The starting design is a 117-residue nanobody (VHH) set against a phage tail assembly chaperone protein from an uncultured Caudovirales phage.

Target sequence: MNIIFGKENIKQDNKYIVLELDTIRFQPTNKKVTAYCVVEQVPILDMPKVDSMRSLHENLLINYRKRDWNFCEQALEHLQGFWGSELDTYYSDLRTRIETYQEKAPEGEWDGCIEKSLSFT

Starting design: EVQLVESGGGLVQTGGSLRLSCTASGSILILIAMGWYRQVPGTQYELVAGILVDGTTKYEDSVKGRFTISRDNAKNTLYLQMNSLKPEDTGMYYCAGEHLFGGKESWGQGTQVTVSS

Backbone model:
Amino acid sequence: MNIIFGKENIKQDNKYIVLELDTIRFQPTNKKVTAYCVVEQVPILDMPKVDSMRSLHENLLINYRKRDWNFCEQALEHLQGFWGSELDTYYSDLRTRIETYQEKAPEGEWDGCIEKSLSFT
Amino acid sequence: EVQLVESGGGLVQTGGSLRLSCTASGSILILIAMGWYRQVPGTQYELVAGILVDGTTKYEDSVKGRFTISRDNAKNTLYLQMNSLKPEDTGMYYCAGEHLFGGKESWGQGTQVTVSS
């Protein structure tokens, strides 16, 4: 299971499931790059359940951008542990962000992107 | 966790060139940003050059035009080409990478660059 930045860097191969993660906005250019997780083939996966969980993951992202935290929490409850590995780390990180936003909503014209600049501290 | 290992440091005369390499133990595609930092004696770490996953670069003013940061994703390696070196470029040079999740940073052990007059 690998994380790749930019859709152009993803191999076009039917053996892989591709799940969108965060979109990052880089400062000062305001360029956006989307991270993806590539799930390698697993020959024993139940494909109807895999398709259902792909759809749930997609709806998680849609509702996250709508700030529908209740939907996101229910979706994360079902998604956590299904794919494993880097996706569990992503879901945990997203859950932590959502908990923060439930206490204090994102200000202004927030579009769900992570803001990033070249600054290591 | 990705481990970073620097190489290519050494002793060089003023006006000389060095090429630093930073090799990762795994894919650097998991790092949203990488950079070179230096620490001169008695100072804090300073960003010398950085590169974002989108290819955007940033340079400290004193190295612009002399240093070039680049990366080779296939080799999981970050480079710093240092030309027209000056004694004030002397210091320990560190490779660093920022992970997408959890705010984690990976740092190398450093490689010494010494520029003699």
């Amino acid at each position: 299971m690998n994380i790749i930045f930019g859709k152009e860097n993803i191999k076009q191969d039917n053996k892989y499931i591709v799940l969108e993660l965060d979109t990052i906005r880089f400062q000062p250019t305001n360029k956006k790059v989307t991270a993806y997780c590539v799930v390698e083939q697993v020959p024993i996966l139940d494909m109807p359940k895999v398709d259902s969980m792909r759809s749930l993951h997609e709806n998680l992202l849609i509702n996250y951008r709508k700030r529908d935290w209740n939907f996101c929490e229910q979706a994360l409850e079902h998604l956590q542990g299904f794919w494993g590995s880097e996706l569990d780390t992503y879901y945990s990180d997203l859950r932590t962000r959502i908990e923060t936003y439930q206490e204090k909503a994102p200000e202004g014209e927030w579009d769900g992107c992570i803001e990033k600049s070249l600054s290591f501290t | 966790e990705v481990q970073l290992v620097e190489s290519g440091g050494g002793l060089v005369q003023t006006g000389g060139s060095l090429r630093l390499s930073c090799t990762a133990s795994g894919s650097i595609l998991i790092l949203i940003a990488m950079g070179w930092y230096r620490q001169v004696p008695g100072t804090q770490y300073e960003l010398v050059a950085g590169i974002l996953v989108d290819g955007t670069t940033k340079y400290e003013d004193s190295v612009k035009g002399r240093f070039t940061i680049s990366r080779d994703n296939a080799k999981n390696t970050l480079y710093l080409q240092m030309n027209s070196l000056k004694p004030e470029d002397t210091g320990m040079y560190y490779c660093a990478g920022e992970h997408l999740f959890g705010g984690k940073e990976s740092w190398g052990q450093g490689t010494q660059v010494t520029v003699s007059s």

All structures and outcomes here are computed predictions, with no laboratory measurement behind them. Residues are numbered sequentially along each chain, not by an antibody scheme.

The nanobody's three binding loops cover a largely hydrophobic surface. In CDR1, Ile32 rests against target Phe5 and Lys116. In CDR2, Leu52, Val53 and Asp54 gather around target Phe26, while Lys58 meets target Leu118. In CDR3, Glu98 forms a salt bridge with target Lys116, Leu100 lies against target Phe5 and Ile24, and Phe101 reaches a helical patch around target Tyr90. Framework residues Tyr37 and Leu47 meet target Phe120.

Each design alters the working design, the best so far, which is initially the starting one.

## Design 1: E98R

Binder Glu98 pairs with target Lys116 and contacts Phe120. What does E98R do to the strength of the complex?

Result: It weakens the predicted complex. The binder can no longer be placed reliably, probably because arginine sets a positive charge against the target's lysine.

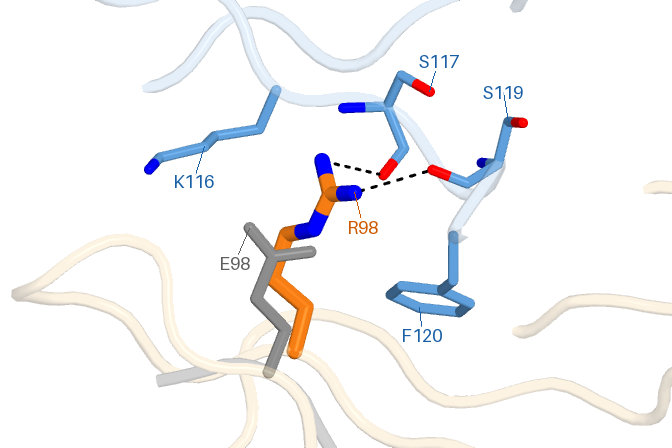
E98R near target Lys116, Ser117, Ser119 and Phe120, with the old side chain gray, the new one orange and target residues blue. These views use one predicted model apiece and draw its polar contacts as dashes; the description keeps to bonds found in a majority of the models.

## Design 2: A33L and V53P

In CDR1, Ala33 grazes target Leu118 and Phe120; in CDR2, Val53 sits against target Phe5 and Phe26. With A33L and V53P, is binding increased, decreased or unchanged?

Result: Decreased, in the prediction, with no dependable arrangement. Leucine may crowd the interface, or proline may distort the loop.

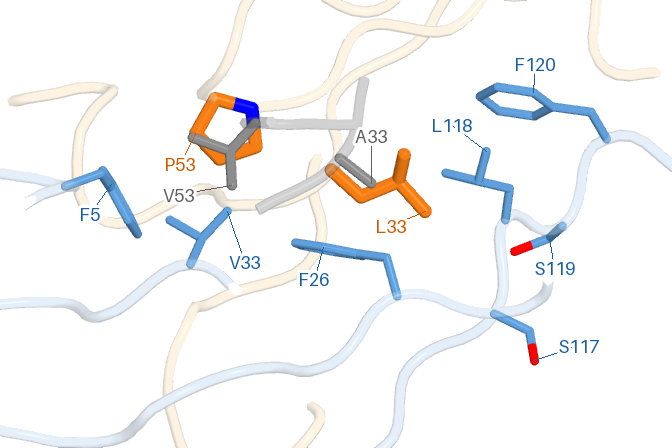
V53P and A33L with target Phe5, Phe26, Leu118 and Phe120.

## Design 3: F101W

CDR3's Phe101 contacts target Ile3, Leu21, Thr89, Tyr90 and Asp93. Is F101W worth making?

Result: Not for binding; little change is expected, and phenylalanine stays. Tryptophan keeps those neighbors and adds a hydrogen bond to target Asp22, so an extra contact need not bring a gain.

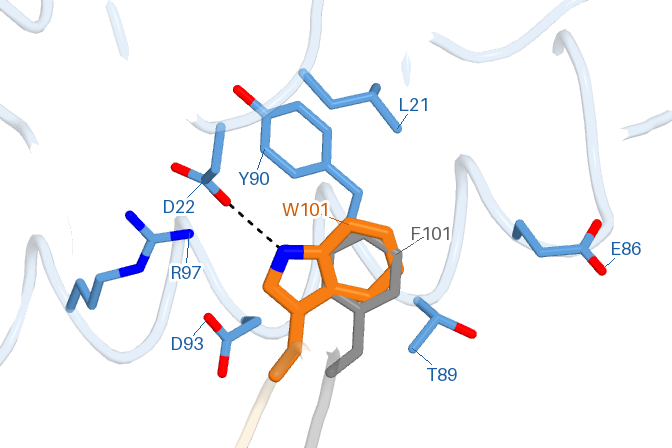
F101W with target Leu21, Asp22, Thr89, Tyr90 and Asp93.

## Design 4: E98Q

Glutamine is similar in shape to binder Glu98, the partner of target Lys116. Is E98Q worth synthesizing for tighter binding?

Result: No, it is predicted to bind worse, and its placement is uncertain. With both neutral and positive replacements losing ground, the negative charge itself appears to matter.

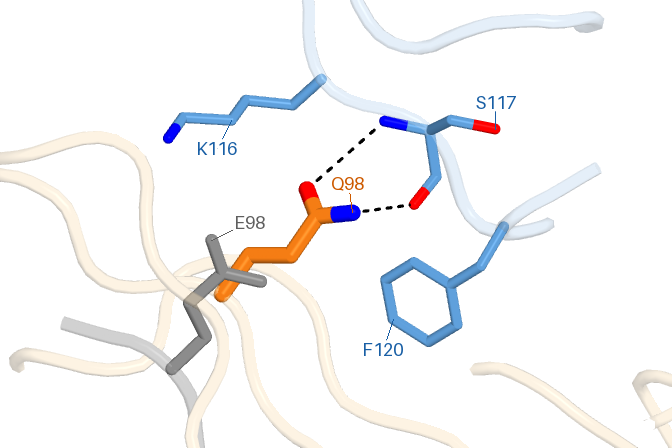
E98Q with target Lys116, Ser117 and Phe120.

## Design 5: G50D

Gly50 in CDR2 only just reaches target Leu118. How would G50D change engagement with the target?

Result: It weakens modelled engagement, leaving no clear binding mode. A charged side chain may be hard to accommodate beside the target's leucine, where it could lose contact with water.

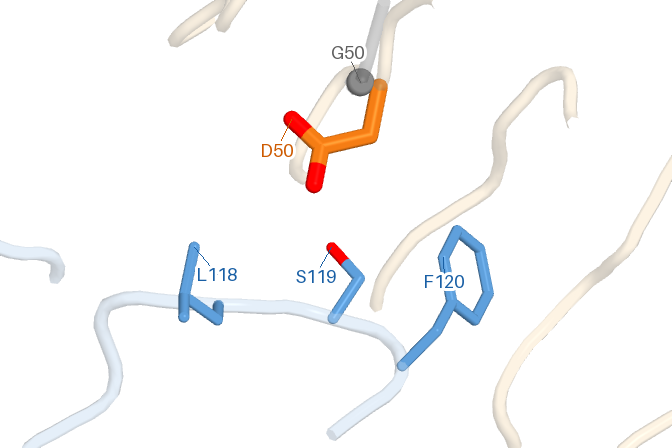
G50D with target Leu118, Ser119 and Phe120.

## Design 6: G97I and L100I

In CDR3, Gly97 brushes target Phe120, and Leu100 leans on target Phe5 and Ile24. What do G97I and L100I do to the complex?

Result: They are predicted to weaken it, and no reliable contacts emerge. Added bulk at 97 or altered branching at 100 could be responsible.

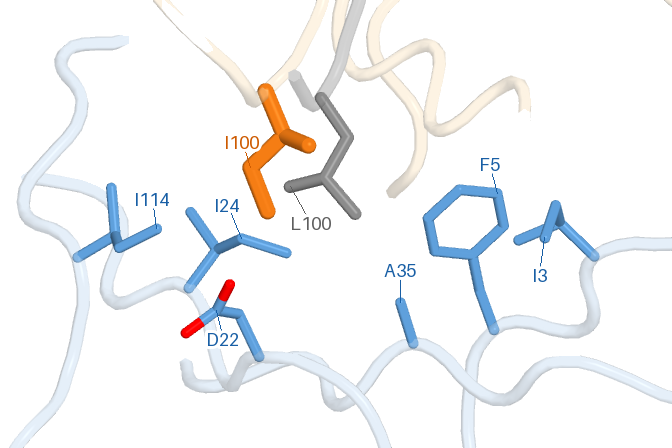
L100I with target Ile3, Phe5, Ile24 and Ile114.

## Design 7: G35S

CDR1's Gly35 has marginal contact with target Phe120. Does G35S raise binding, lower it or leave it unchanged?

Result: Predicted binding is about unchanged, so glycine stays. Serine finds no consistent target partner, which may explain its small effect.

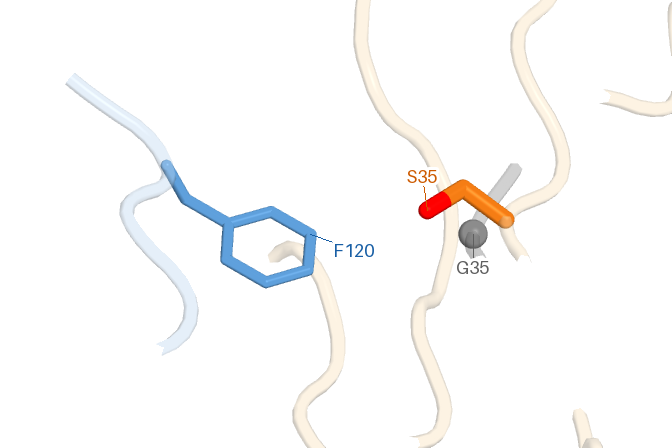
G35S beside target Phe120.

## Design 8: L31Y and D54K

Leu31 in CDR1 skims target Phe5, while Asp54 in CDR2 lies against target Phe26. Are L31Y and D54K worth trying?

Result: Probably not; binding is predicted to fall sharply, with no trustworthy placement. Lysine might be repelled by nearby target Lys31, though the new tyrosine could also contribute.

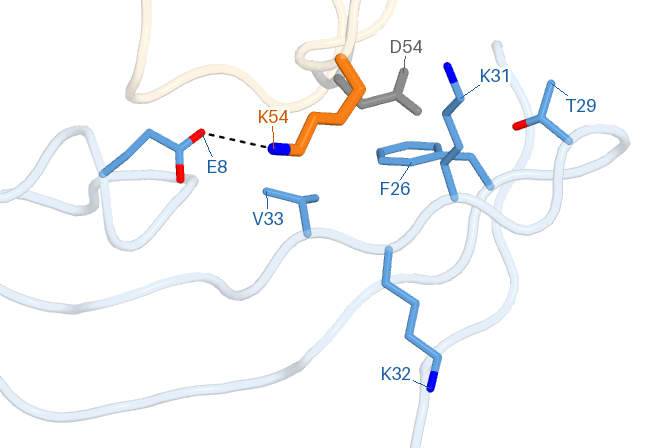
D54K with target Phe26, Thr29, Lys31 and Lys32.

## Design 9: F101I

The ring of binder Phe101 spans target strand residues Ile3 and Leu21 and helical Thr89, Tyr90 and Asp93. Is F101I worth synthesizing for tighter binding?

Result: Yes, a large gain is predicted, and this becomes the working design. Isoleucine contacts target Ile3, Glu86, Thr89 and Tyr90, and binder Leu52 gains contact with target Lys116. A compact, branched side chain seems to fit against the helix better than either aromatic one.

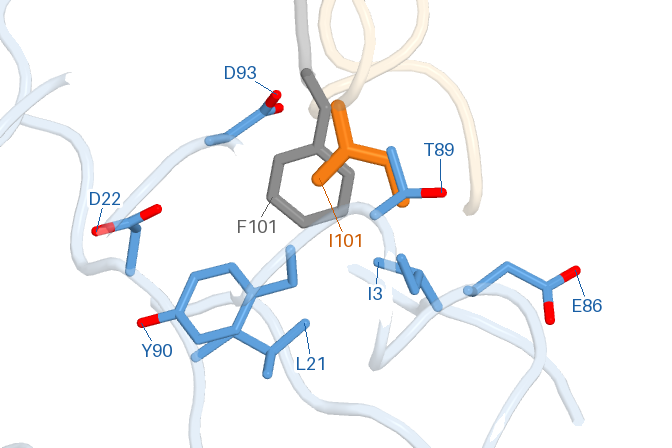
F101I with target Ile3, Glu86, Thr89 and Tyr90.

## Design 10: L31V and I51W

CDR1's Leu31 and CDR2's Ile51 lightly touch target Phe5 and Leu118, respectively. How would L31V and I51W alter engagement?

Result: They greatly weaken predicted engagement. Valine still grazes target Phe5, and tryptophan grazes Phe120. Elsewhere, binder Ile32 loses target Phe26, binder Leu52 loses target Lys116, and binder Lys58 loses its hydrogen bond to the backbone of target Leu118. The bulky tryptophan may displace the loops, but its effect is not isolated.

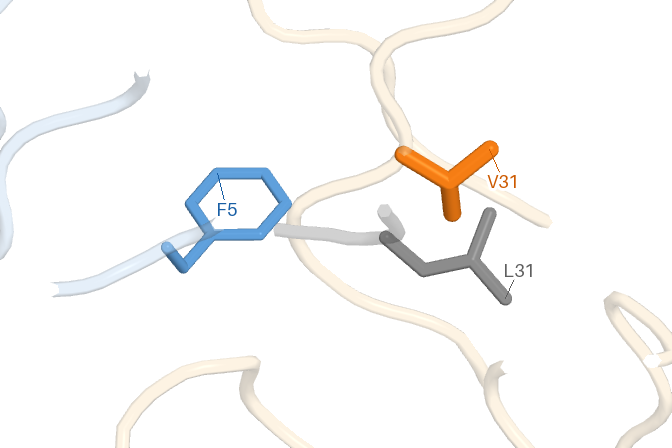
L31V beside target Phe5.

## Design 11: Y59S and L100S

Tyr59 in CDR2 brushes target Phe120, and Leu100 in CDR3 rests on target Phe5. What do Y59S and L100S do to the complex's strength?

Result: The computed complex is much weaker, and its geometry uncertain. Losing leucine's hydrophobic contact is a plausible cause, although removing tyrosine may also matter.

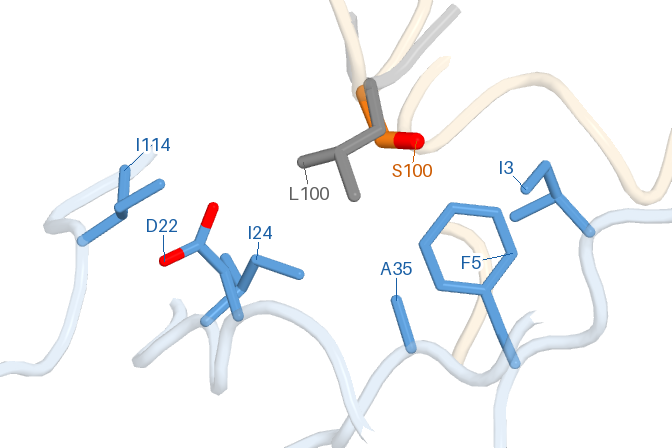
L100S with target Ile3, Phe5, Ile24 and Ile114.

## Design 12: I30E and L52F

CDR1's Ile30 contacts target Ile3; CDR2's Leu52 nestles among target Phe26, Lys116, Ser117 and Leu118. Does binding rise, fall or hold with I30E and L52F?

Result: It roughly holds in the prediction, and neither change is kept. Phenylalanine retains leucine's partners, while glutamate only skims target Asn2, Ile3 and Phe5. Position 52 apparently has room for a ring.

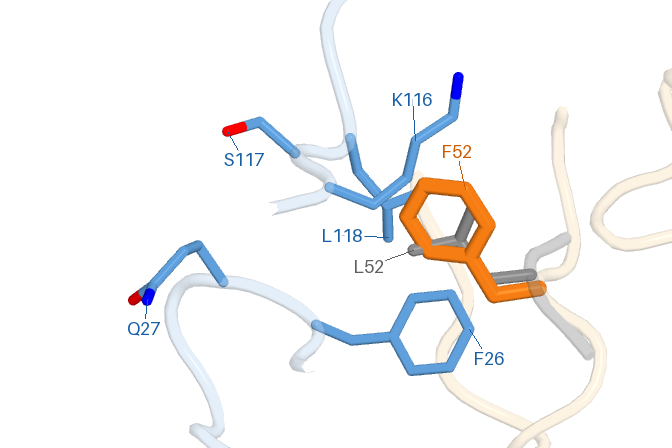
L52F with target Phe26, Lys116, Ser117 and Leu118.

## Design 13: L29S and L31F

In CDR1, Leu29 contacts target Asn9 and shares a backbone-to-backbone hydrogen bond with target Phe5, which binder Leu31 grazes. Are L29S and L31F worth making?

Result: Probably, yes. A gain in binding is predicted, and both join the working design. Ser29 only brushes target Ile3 and Phe5, binder Phe31 brushes that same phenylalanine, and binder Ile30 and Ile101 lose their packing against target Ile3. These contacts do not explain the gain.

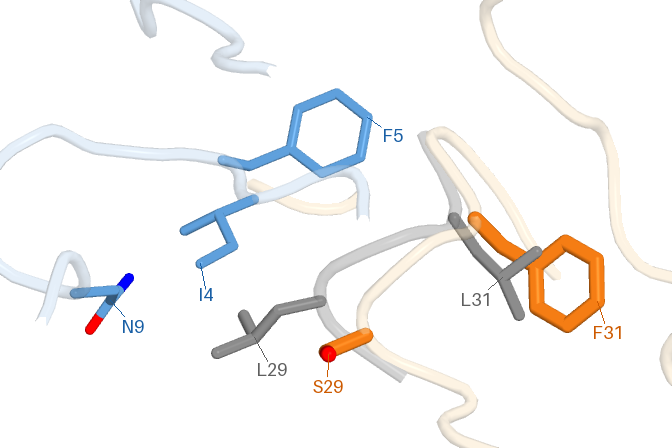
L29S and L31F with target Ile4, Phe5 and Asn9.

## Design 14: L100D

CDR3's Leu100 sits against target Phe5 and Ile24. Is L100D worth synthesizing if tighter binding is the goal?

Result: No, it is expected to bind far worse, and no settled arrangement emerges. This nonpolar patch probably cannot compensate a carboxylate for the water it must shed.

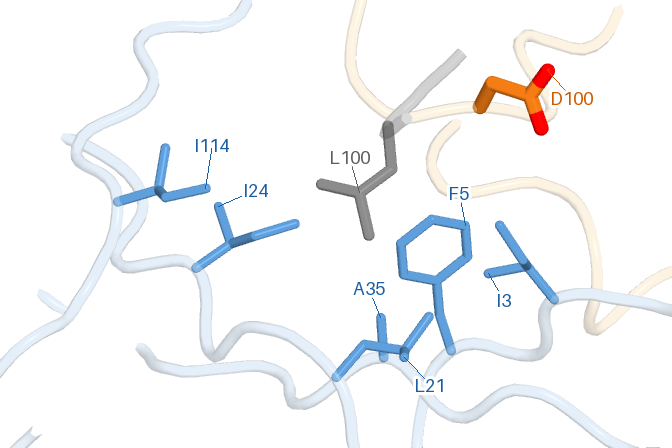
L100D with target Phe5, Leu21, Ile24 and Ile114.

## Design 15: I30T and K58G

CDR1's Ile30 now skims target Ile3 and Phe5. CDR2's Lys58 contacts target Leu118 and Phe120 and hydrogen-bonds to the former's backbone. How would I30T and K58G change engagement?

Result: They strengthen modelled engagement, and both are carried forward. Each new residue touches its predecessor's neighbors only lightly, while binder Ile101 regains target Ile3. Removing the long lysine may let the binder settle differently, but neither change can be credited alone.

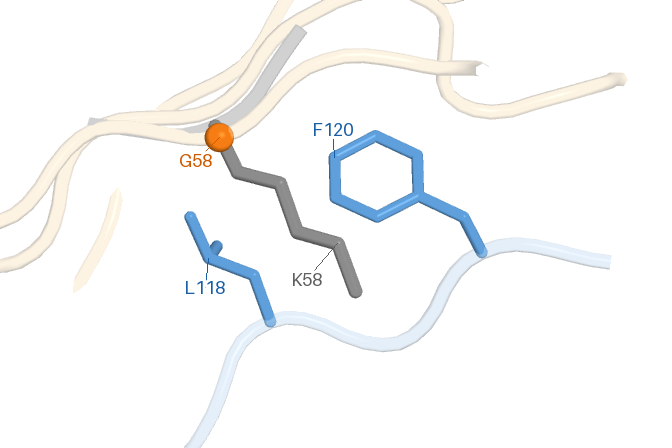
K58G with target Leu118 and Phe120.

## Design 16: F31L and Y59I

Phe31 in CDR1 grazes target Phe5, and Tyr59 in CDR2 grazes target Phe120. What do F31L and Y59I do to the complex?

Result: Nothing notable is predicted, and neither is adopted. Both contacts remain slight. Restoring leucine at little apparent cost hints that L29S mattered more in design 13.

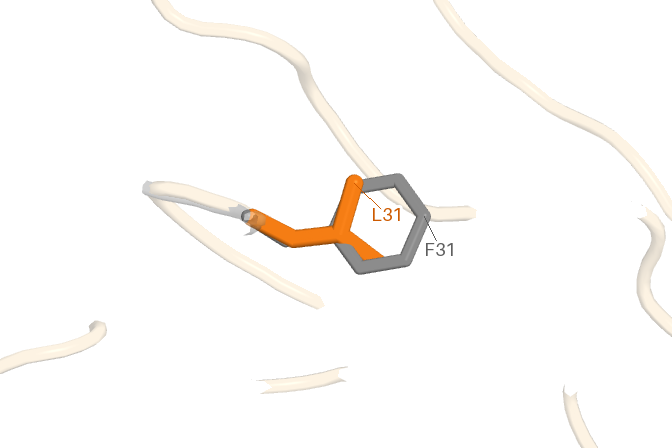
F31L, with no target residue near enough to draw.

## Design 17: I51Y and I101T

CDR2's Ile51 brushes target Leu118; CDR3's Ile101 meets target Ile3, Glu86, Thr89 and Tyr90. With I51Y and I101T, is binding increased, decreased or unchanged?

Result: About unchanged, as computed, so the working design stands. Tyrosine keeps the light contact, threonine holds target Thr89 and Tyr90, and binder Leu100 picks up target Ile3 and Leu21. Threonine branches close to the backbone like isoleucine, suggesting that shape counts at 101.

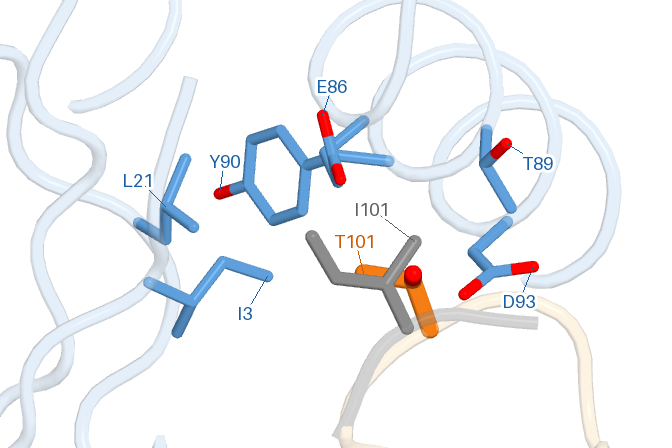
I101T with target Ile3, Glu86, Thr89 and Tyr90.

## Design 18: Y59M

Binder Tyr59 lies at the interface's fringe, just reaching target Phe120. Is Y59M worth it?

Result: Not for binding; no real change is expected, and tyrosine stays. Methionine makes the same glancing contact, probably too slight to matter.

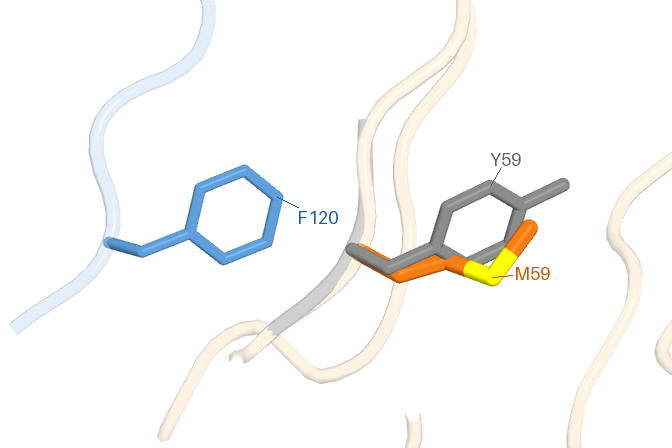
Y59M beside target Phe120.

## Design 19: S29A and Y59F

Ser29 in CDR1 skims target Phe5, as Tyr59 in CDR2 does target Phe120. Is a design with S29A and Y59F worth synthesizing for tighter binding?

Result: Probably not; predicted binding looks unchanged, and neither is kept. Both light contacts persist, suggesting that the hydroxyl groups removed contribute little.

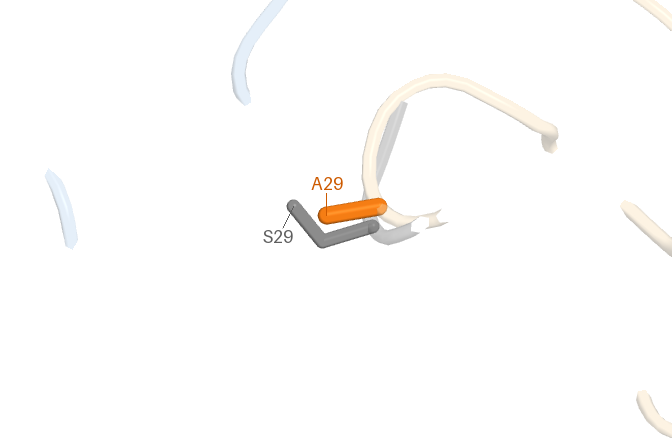
S29A, with no target residue close enough to show.

## The overall best design

Design 15 is the best, carrying L29S, I30T, L31F, K58G and F101I. It is predicted to bind far better than the start, with a confidently modelled interface.

Final design: EVQLVESGGGLVQTGGSLRLSCTASGSISTFIAMGWYRQVPGTQYELVAGILVDGTTGYEDSVKGRFTISRDNAKNTLYLQMNSLKPEDTGMYYCAGEHLIGGKESWGQGTQVTVSS

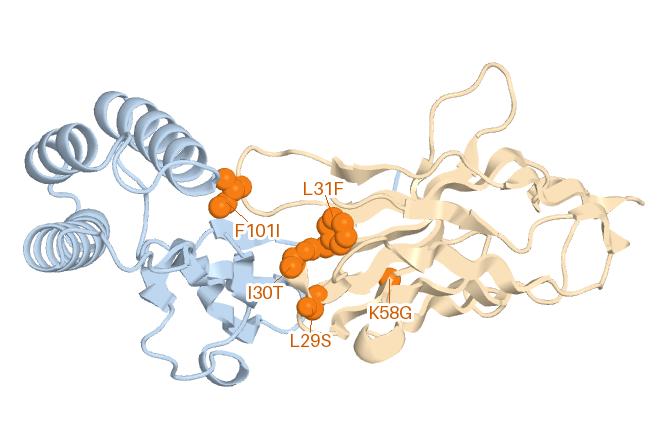
The whole final complex, with the target pale blue, the binder pale orange and side chains that differ from the start as orange spheres.

## What this target wants

The predictions favor hydrophobic coverage of the target's strands, together with a charge pair. Binder Glu98 should stay negative opposite target Lys116, and leucine suits position 100 against target Phe5 and Ile24. At 101, beside the target helix, compact isoleucine is preferred to an aromatic ring, and threonine appears tolerated. The neighboring backbone of binder Gly102 hydrogen-bonds to target Asp93.

Binder Ile32, Leu52 and Val53 supply nonpolar surface around target Phe26, with phenylalanine apparently acceptable at 52. Binder Asp54 joins that cluster and hydrogen-bonds to target Thr29, while framework Leu47 covers target Phe120. At the edges, the favored designs carry small residues at binder positions 29, 30 and 58, although these arrive in paired changes. Position 59 accepts several sizable hydrophobic side chains.

The predictions argue against neutralizing or reversing the charge at binder position 98 and against aspartate at 50 or 100. Less certainly, because each comes with another change, they disfavor added bulk at 33 or 97, tyrosine or valine at 31, tryptophan at 51, proline at 53, lysine at 54, serine at 59, and serine or isoleucine at 100.